A binder for this site on a VapC family toxin, from a type II toxin-antitoxin system of Ornithinimicrobium, faces a mixed chemical problem. The surface is largely helical, with arginines and glutamines lying among leucines and small residues. A partner has to cover the nonpolar parts without depriving the polar groups of the hydrogen bonds that water gives them.

Target sequence: MSTVFVDTSVLLLAQGGPHPLREGCRLFLSRCQAQSVEIHVSVAALQEFTSHRLRARPRRQVLHEAALLRRGLVLHPFDEQVLDAMLTLLEGSDLGGRDAVHAATATVAGFDHLVTTDRDFTGVPGLTSVDPAEWLLD

The starting binder, 88 residues long: DEELERTEFEIRALMLLLPGHDEIADLMDEVEDNPGDPAATDRLEARMEEAFDEAIRSTAGEPTVRAMFRREARRFRRLIRELRRLQR

Backbone model:
Amino acid sequence: MSTVFVDTSVLLLAQGGPHPLREGCRLFLSRCQAQSVEIHVSVAALQEFTSHRLRARPRRQVLHEAALLRRGLVLHPFDEQVLDAMLTLLEGSDLGGRDAVHAATATVAGFDHLVTTDRDFTGVPGLTSVDPAEWLLD
Amino acid sequence: DEELERTEFEIRALMLLLPGHDEIADLMDEVEDNPGDPAATDRLEARMEEAFDEAIRSTAGEPTVRAMFRREARRFRRLIRELRRLQR
Repeated sequence: MSTVFVDTSVLLLAQGGPHPLREGCRLFLSRCQAQSVEIHVSVAALQEFTSHRLRARPRRQVLHEAALLRRGLVLHPFDEQVLDAMLTLLEGSDLGGRDAVHAATATVAGFDHLVTTDRDFTGVPGLTSVDPAEWLLD
Repeated sequence: DEELERTEFEIRALMLLLPGHDEIADLMDEVEDNPGDPAATDRLEARMEEAFDEAIRSTAGEPTVRAMFRREARRFRRLIRELRRLQR
């Protein structure tokens, strides 16, 4: 069974309003579902998703979304090991704090690729960022 | 009713990757809030069928994804029949 690690951007764009990258994110997630690819995220990604959606949608709908995502995603914890990895990444890169959480979580979980729409997410040693539109082209 | 709640949850699971998710979620809230109103269920069904048709058209170049949406549309049709039965 194939696995991928994604950040919050893929989830938010797929579920959000009109955006040039939305359909690429939707298609990526649909491909994963159709091919039984496990989607891995940091617990921080679900927290960010929930917080963001609460600003725009009714609480009942957001809680249903969170429950569905939790059922369909493999969640990775934010613990001291991830924190240490995150701080090391911040020392050696231009990543923002949120991006560093996702990159650190992916690294600790043993992934060498991170699926993200973030164009500024480059140059992290040991981790290759991949646009969701390009992930399953191979 | 436990059976009703499961059926409603499974319908919500199908809408997650459909175009118009926010609009469909509003219609599903309407159905759950008005269980004796067949018009609410009819509106949800019509919009979900529209969304499945759109998803199938937009994935013509992706046979595996298109097949998945066709299977989910068939599952939706079974779930909506069960939902109507449980609302009686």

All structures and outcomes here are computed, not measured by experiment. Each trial edits the baseline, meaning the best design so far, and is compared with it.

## Trial 1

E10N/R66Q is expected to improve binding. In binder helix 1, E10 forms a salt bridge with target R71, whereas N10 has no lasting contact. Position 66, in helix 4, has none before or after. The contacts do not explain the gain, and neither edit can be credited alone. Both enter the baseline.

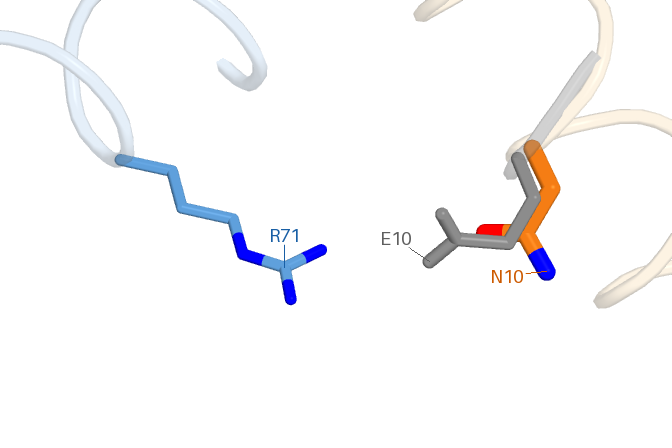
E10N near target R71, with the old side chain in gray, the new one in orange and the target in blue. These views use one predicted model apiece and draw its polar contacts as dashes; only those that persist from model to model count as bonds in the text.

## Trial 2

With L16V/D29L/D33M/M68L, the design is predicted to bind far more loosely than the baseline. Binder D29 and D33, in helix 2, each pair with target R60, and their nonpolar replacements cannot answer its charge. V16 loses a backbone hydrogen bond to target Q15, while the binder's new L68 still meets target Q33 and A34 but not S30. Lost charge pairing is a plausible cause, and the edits are dropped.

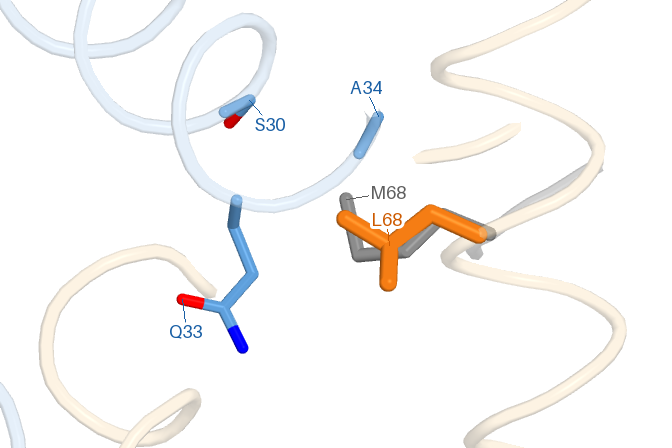
Binder edit M68L with target S30, Q33 and A34.

## Trial 3

Carrying R12H/A13L/L18E/D29A, the binder forms a far weaker modelled interaction, so the baseline stands. Alanine removes the links from binder D29 to target R60 and Q61. In helix 1, H12 leaves target H64 and the larger L13 meets target Q33, while E18 in the following loop only grazes the surface. The whole binder shifts, making the cause hard to locate.

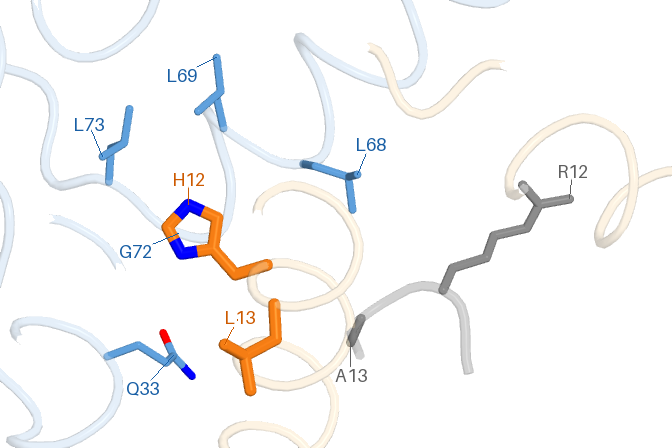
R12H and A13L near target Q33, L68 and L69, with the old binder laid onto the new pose.

## Trial 4

If the binder undergoes D22Q/D29Q, its complex is predicted to form far less readily. Binder D22, in helix 2, forms salt bridges with target R53 and R57, but Q22 merely rests against target Q61. Q29 loses hold of target R60 and Q61. Glutamine is polar but neutral and longer than aspartate, which suggests that polarity alone is insufficient at one or both positions. Neither edit is kept.

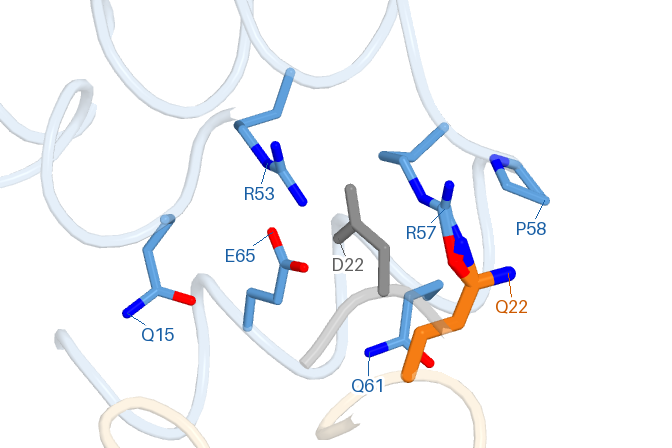
D22Q among target R53, R57, Q61 and E65.

## Trial 5

The computed effect of L16H/L17W/T64I/V65F is a large reduction in binding. In the baseline, binder L16 and L17 cover target leucines, and T64 and V65 in helix 4 fit against target S30, R31 and A34. The variant cannot be placed reliably, so its contacts are unknown. The bulkier side chains may simply not fit, and they are discarded.

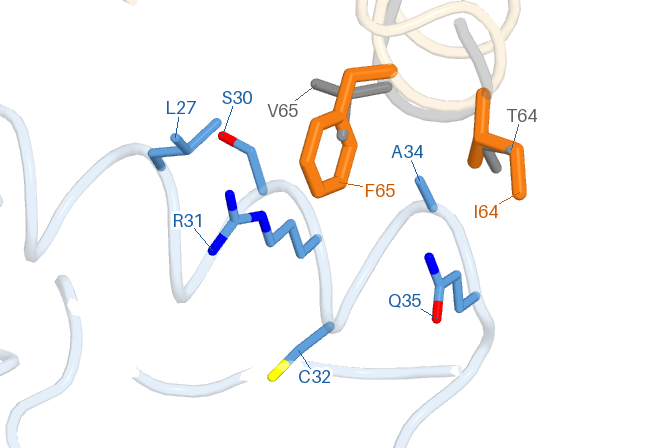
V65F and T64I near target S30, R31 and A34, with the variant laid onto the earlier pose.

## Trial 6

Adding F9R/R12W/L17F/D22S should make binding weaker. Binder S22 keeps the backbone hydrogen bond to target R57 but loses the salt bridges of D22. Binder R9 now meets target R71, W12 meets target L68, and F17 lies against target A14, Q15 and L29. The new packing apparently fails to make up for what is lost, and the baseline is unchanged.

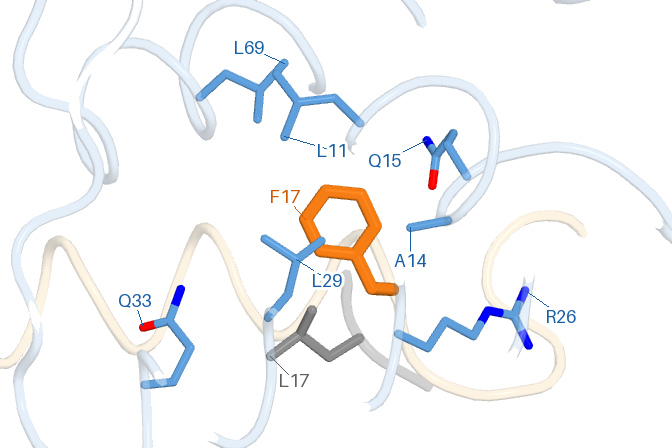
L17F with target A14, Q15, R26 and L29.

## Trial 7

A13Y/G20W/D29Q/D33E is expected to weaken binding greatly. Binder Q29 touches target R60 without a salt bridge, and E33, though still acidic, no longer holds it. Y13 reaches target Q33, while W20 finds no stable partner. Releasing the arginine may explain the result, although replacing a loop glycine could also strain the backbone. The set is rejected.

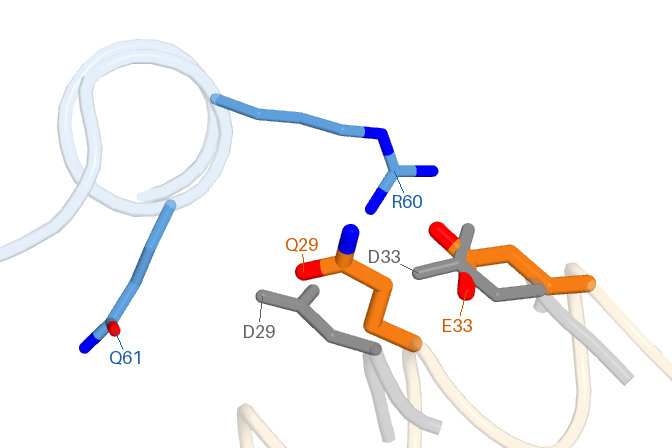
D29Q and D33E opposite target R60 and Q61.

## Trial 8

T7V/F9M/H21Y/E72D gives a binder predicted to be tighter than the baseline. At the start of binder helix 2, H21 hydrogen bonds to target Q15; Y21 instead lies against target E65 and hydrogen bonds to it. A tyrosine hydroxyl is a good donor to a carboxylate, so this is a plausible source of the gain, though it is not isolated.

Binder M9 preserves the contact of F9 with target L68, V7 has no lasting contact, and D72 remains peripheral. Binder L18 gains a backbone hydrogen bond to target R26, while F69 eases away from target S30. All four edits enter the baseline.

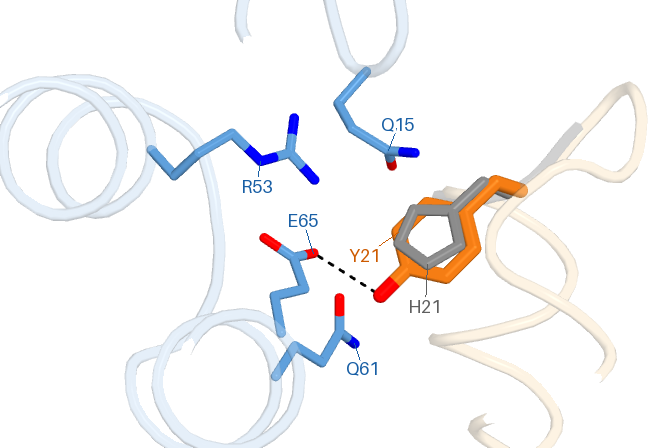
H21Y with target Q15, R53, Q61 and E65.

## Trial 9

Carrying D29S/E62S, the binder has a weaker predicted interaction than the new baseline. S29 only brushes target R60. Binder E62, in the loop before helix 4, lies on target L27 and pairs with R31, and serine gives up nearly all of this. Each edit removes an acid from a target arginine, so either could be responsible. Neither is retained.

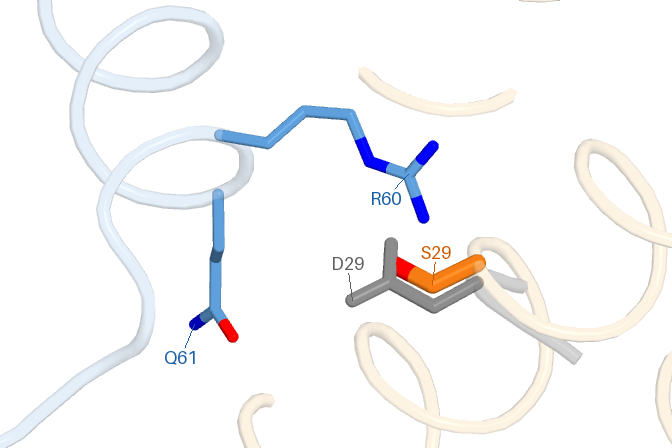
D29S beside target R60 and Q61.

## Trial 10

After P19S/Y21W/D22Y/E62Q, the complex is expected to form far less readily, and the baseline stays. No dependable binding arrangement emerges. The edits remove the binder acids facing target R53, R57 and R31, along with the hydroxyl facing target E65 and a loop proline. Lost charge and crowding by adjacent aromatic rings are both possible reasons.

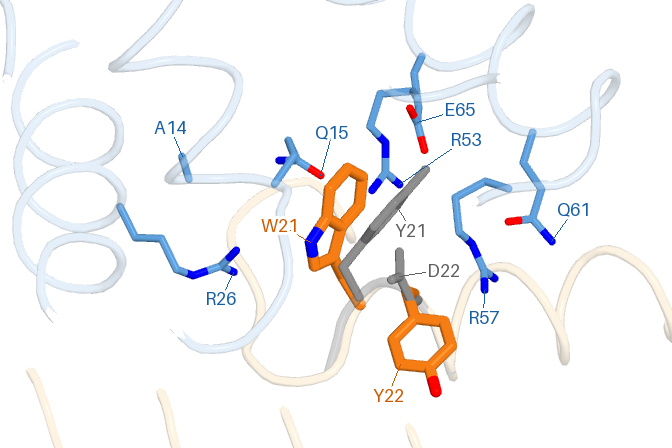
Y21W and D22Y near target R53, R57 and E65, with the variant laid onto the earlier pose.

## Trial 11

The effect of D33G/E62D is to leave computed binding comparable to the baseline. Binder D62 keeps the salt bridge to target R31, suggesting that a shorter acid serves here. G33 gives up its bridge to target R60, which appears dispensable in this combination, perhaps because binder D29 and E32 still offer their charges. With no gain, the edits are not adopted.

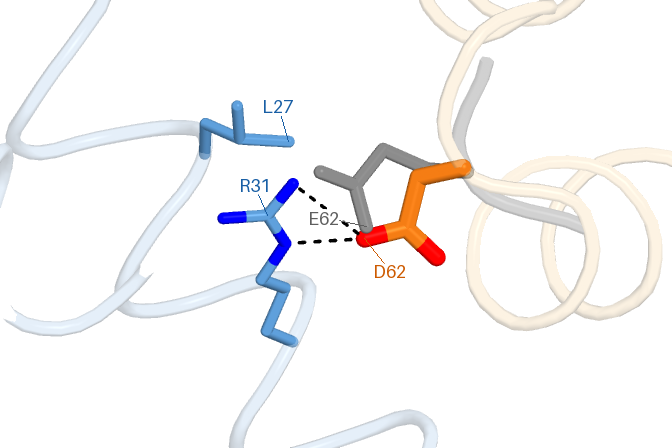
E62D with target L27 and R31.

## Trial 12

Adding A13N/D33Y should weaken binding. Binder A13 sits against target L68, a nonpolar contact that the polar N13 scarcely maintains. Y33 loses the salt bridge to target R60, but so does glycine in trial 11 without a net penalty. Suspicion therefore falls on the asparagine or on the bulk of tyrosine, and both are dropped.

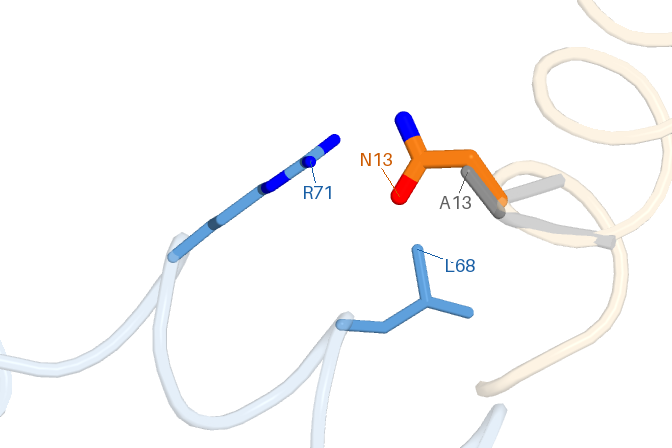
A13N near target L68 and R71.

## Trial 13

A13E/L17E/D29T/M68V is expected to weaken binding severely. The variant has no trustworthy placement, so only the old contacts offer clues. Glutamates replace binder A13 and L17, which face target L68 and L29, and burying charge against leucine is costly. The other edits remove an acid from target R60 and shorten a helix 4 contact residue. None is kept.

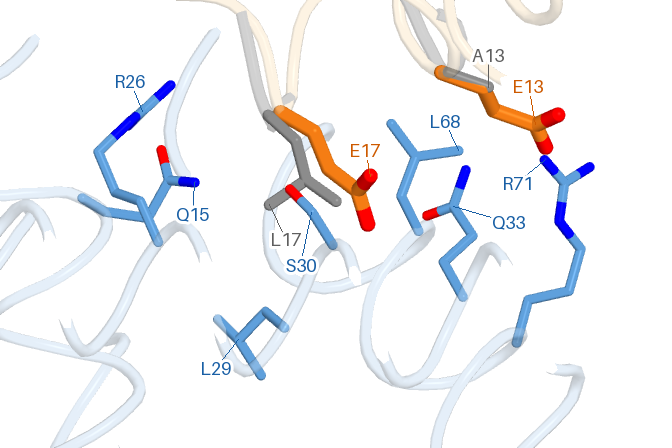
L17E and A13E near target L29, S30 and L68, with the variant laid onto the earlier pose.

## Trial 14

With L17F/F69W, the design is predicted to bind about as tightly as the baseline, which stays. Binder F17 keeps target L29 and reaches A14 and L69, but the loop loses its backbone hydrogen bonding to target R26. The changes may offset each other. Binder W69, like the phenylalanine it replaces, only skims target S30.

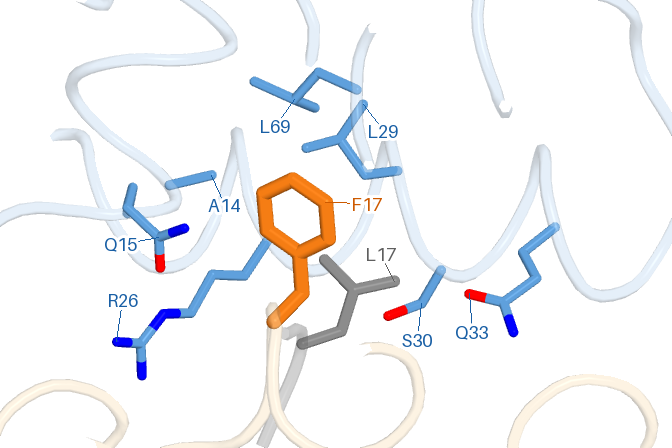
L17F among target A14, R26, L29 and L69.

## Trial 15

Carrying R12M/L17E/D22E/F69M, the binder forms a far weaker predicted interaction and is set aside. Its position on the target is uncertain. Binder E22 preserves the charge that faces target R53 and R57, though its added length may spoil the geometry. L17E again puts an acid at a nonpolar contact, so the result cannot establish whether position 22 accepts glutamate.

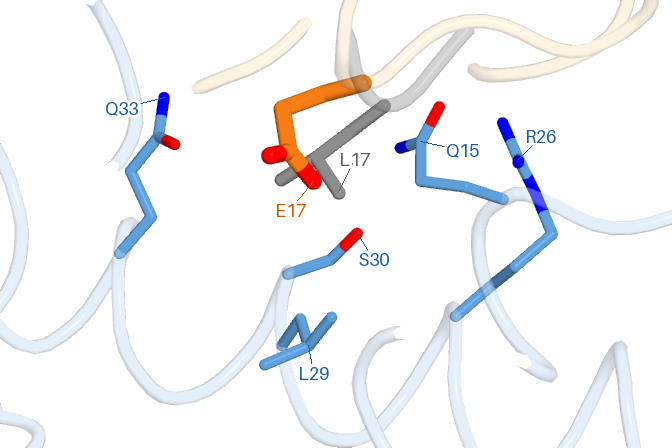
L17E near target R26, L29 and S30, with the variant laid onto the earlier pose.

## Trial 16

If the binder undergoes L17F/T64Y, the complex should form about as readily. Binder F17 again trades backbone hydrogen bonding to target R26 for wider packing, here with target A14, Q15, L29 and L69. Binder Y64 contacts target Q35 in place of A34, suggesting room for a large side chain. The baseline is retained.

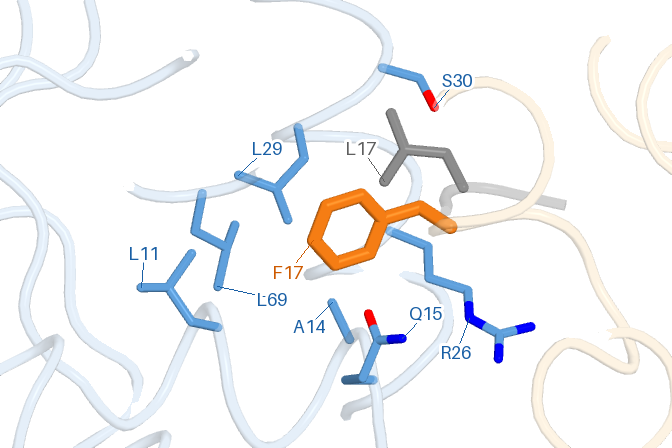
L17F with target A14, Q15, L29 and L69.

## Trial 17

The modelled effect of P19L/M68Q is a sharp fall in binding. Binder M68 lies across target S30, Q33 and A34, whereas the more polar Q68 hardly reaches A34. The binder shifts, with L19 making a backbone hydrogen bond to target R26 and R12 leaving target H64. Loss of either methionine packing or proline rigidity could cause this, and neither edit is kept.

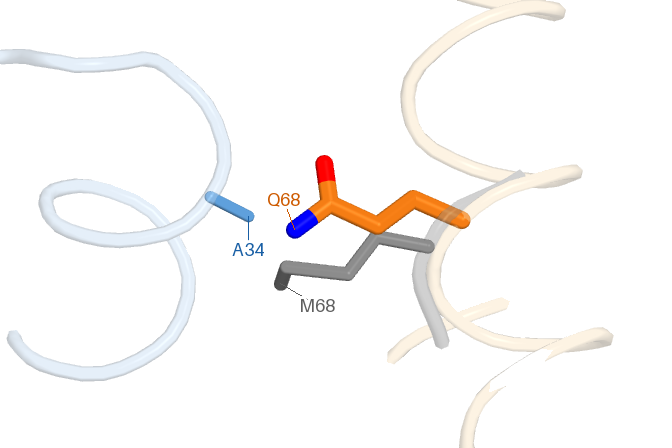
M68Q near target A34, with the old binder laid onto the new pose.

## Trial 18

Adding L17F/Y21F/F69R/D72Q should make little difference to binding, and the baseline holds. Binder F21 still lies against target E65 but cannot hydrogen bond to it. F17 extends its packing to target L11, R69 hydrogen bonds to target S30, and Q72 stays marginal. Either the ring at binder position 21 matters more than its hydroxyl, or the new contacts compensate.

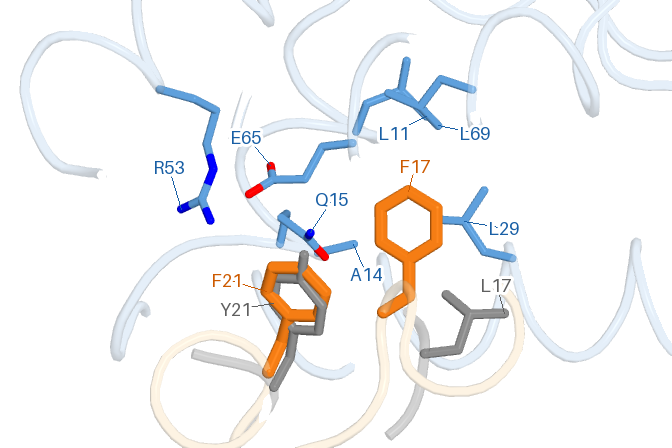
L17F and Y21F among target L11, Q15, L29, E65 and L69.

## Trial 19

R12V/D22I is expected to weaken binding greatly. Binder I22 touches target R57 but cannot form salt bridges with it or with R53. V12 removes a positive charge near target R60, yet largely loses the contact of R12 with target H64. Loss of the aspartate is a likely cause, consistent with trials 4 and 6, although V12 may contribute. The edits are rejected.

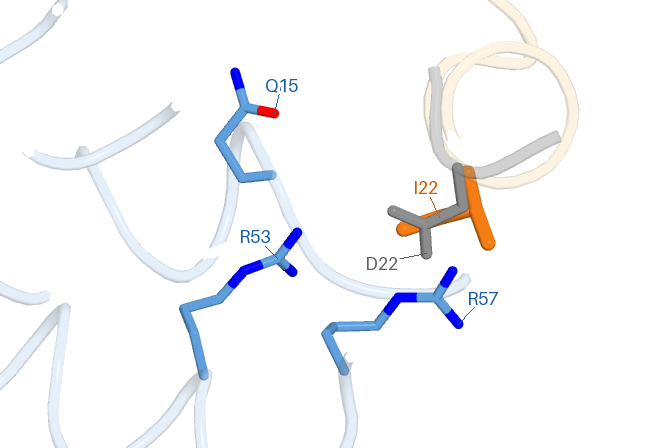
D22I with target Q15, R53 and R57.

## The design and its interface

The best design overall comes from trial 8 and carries T7V/F9M/E10N/H21Y/R66Q/E72D. It is predicted to bind far better than the starting design, with a confidently modelled interface.

Final sequence: DEELERVEMNIRALMLLLPGYDEIADLMDEVEDNPGDPAATDRLEARMEEAFDEAIRSTAGEPTVQAMFRRDARRFRRLIRELRRLQR

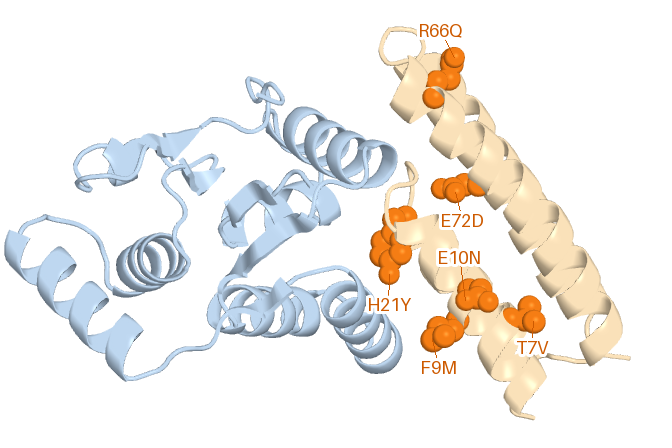
The final complex, with the target in pale blue, the binder in pale orange and side chains that differ from the start as orange spheres.

The predictions favor acids facing the target's arginines: binder D22 against target R53 and R57, D29 against target R60, and glutamate or aspartate at binder position 62 against target R31. Binder D26, E32 and D33 extend the acidic face of helix 2, although D33 appears less essential.

They also favor well-fitted nonpolar contacts. Binder M9, A13 and L16 cover target L68, leucine or phenylalanine at position 17 meets target L29, and binder V65 and M68 lie along the target helix from S30 to A34. Binder position 21 suits tyrosine, or possibly phenylalanine, against target E65.

Since every trial combines edits, these preferences remain inferences. Still, every variant replacing binder R12, A13, D22, D29 or M68 is predicted to bind more weakly. The main changes to avoid are neutralizing binder positions 22 and 29, charging position 17, enlarging position 13, and disturbing M68 or the loop residues P19 and G20.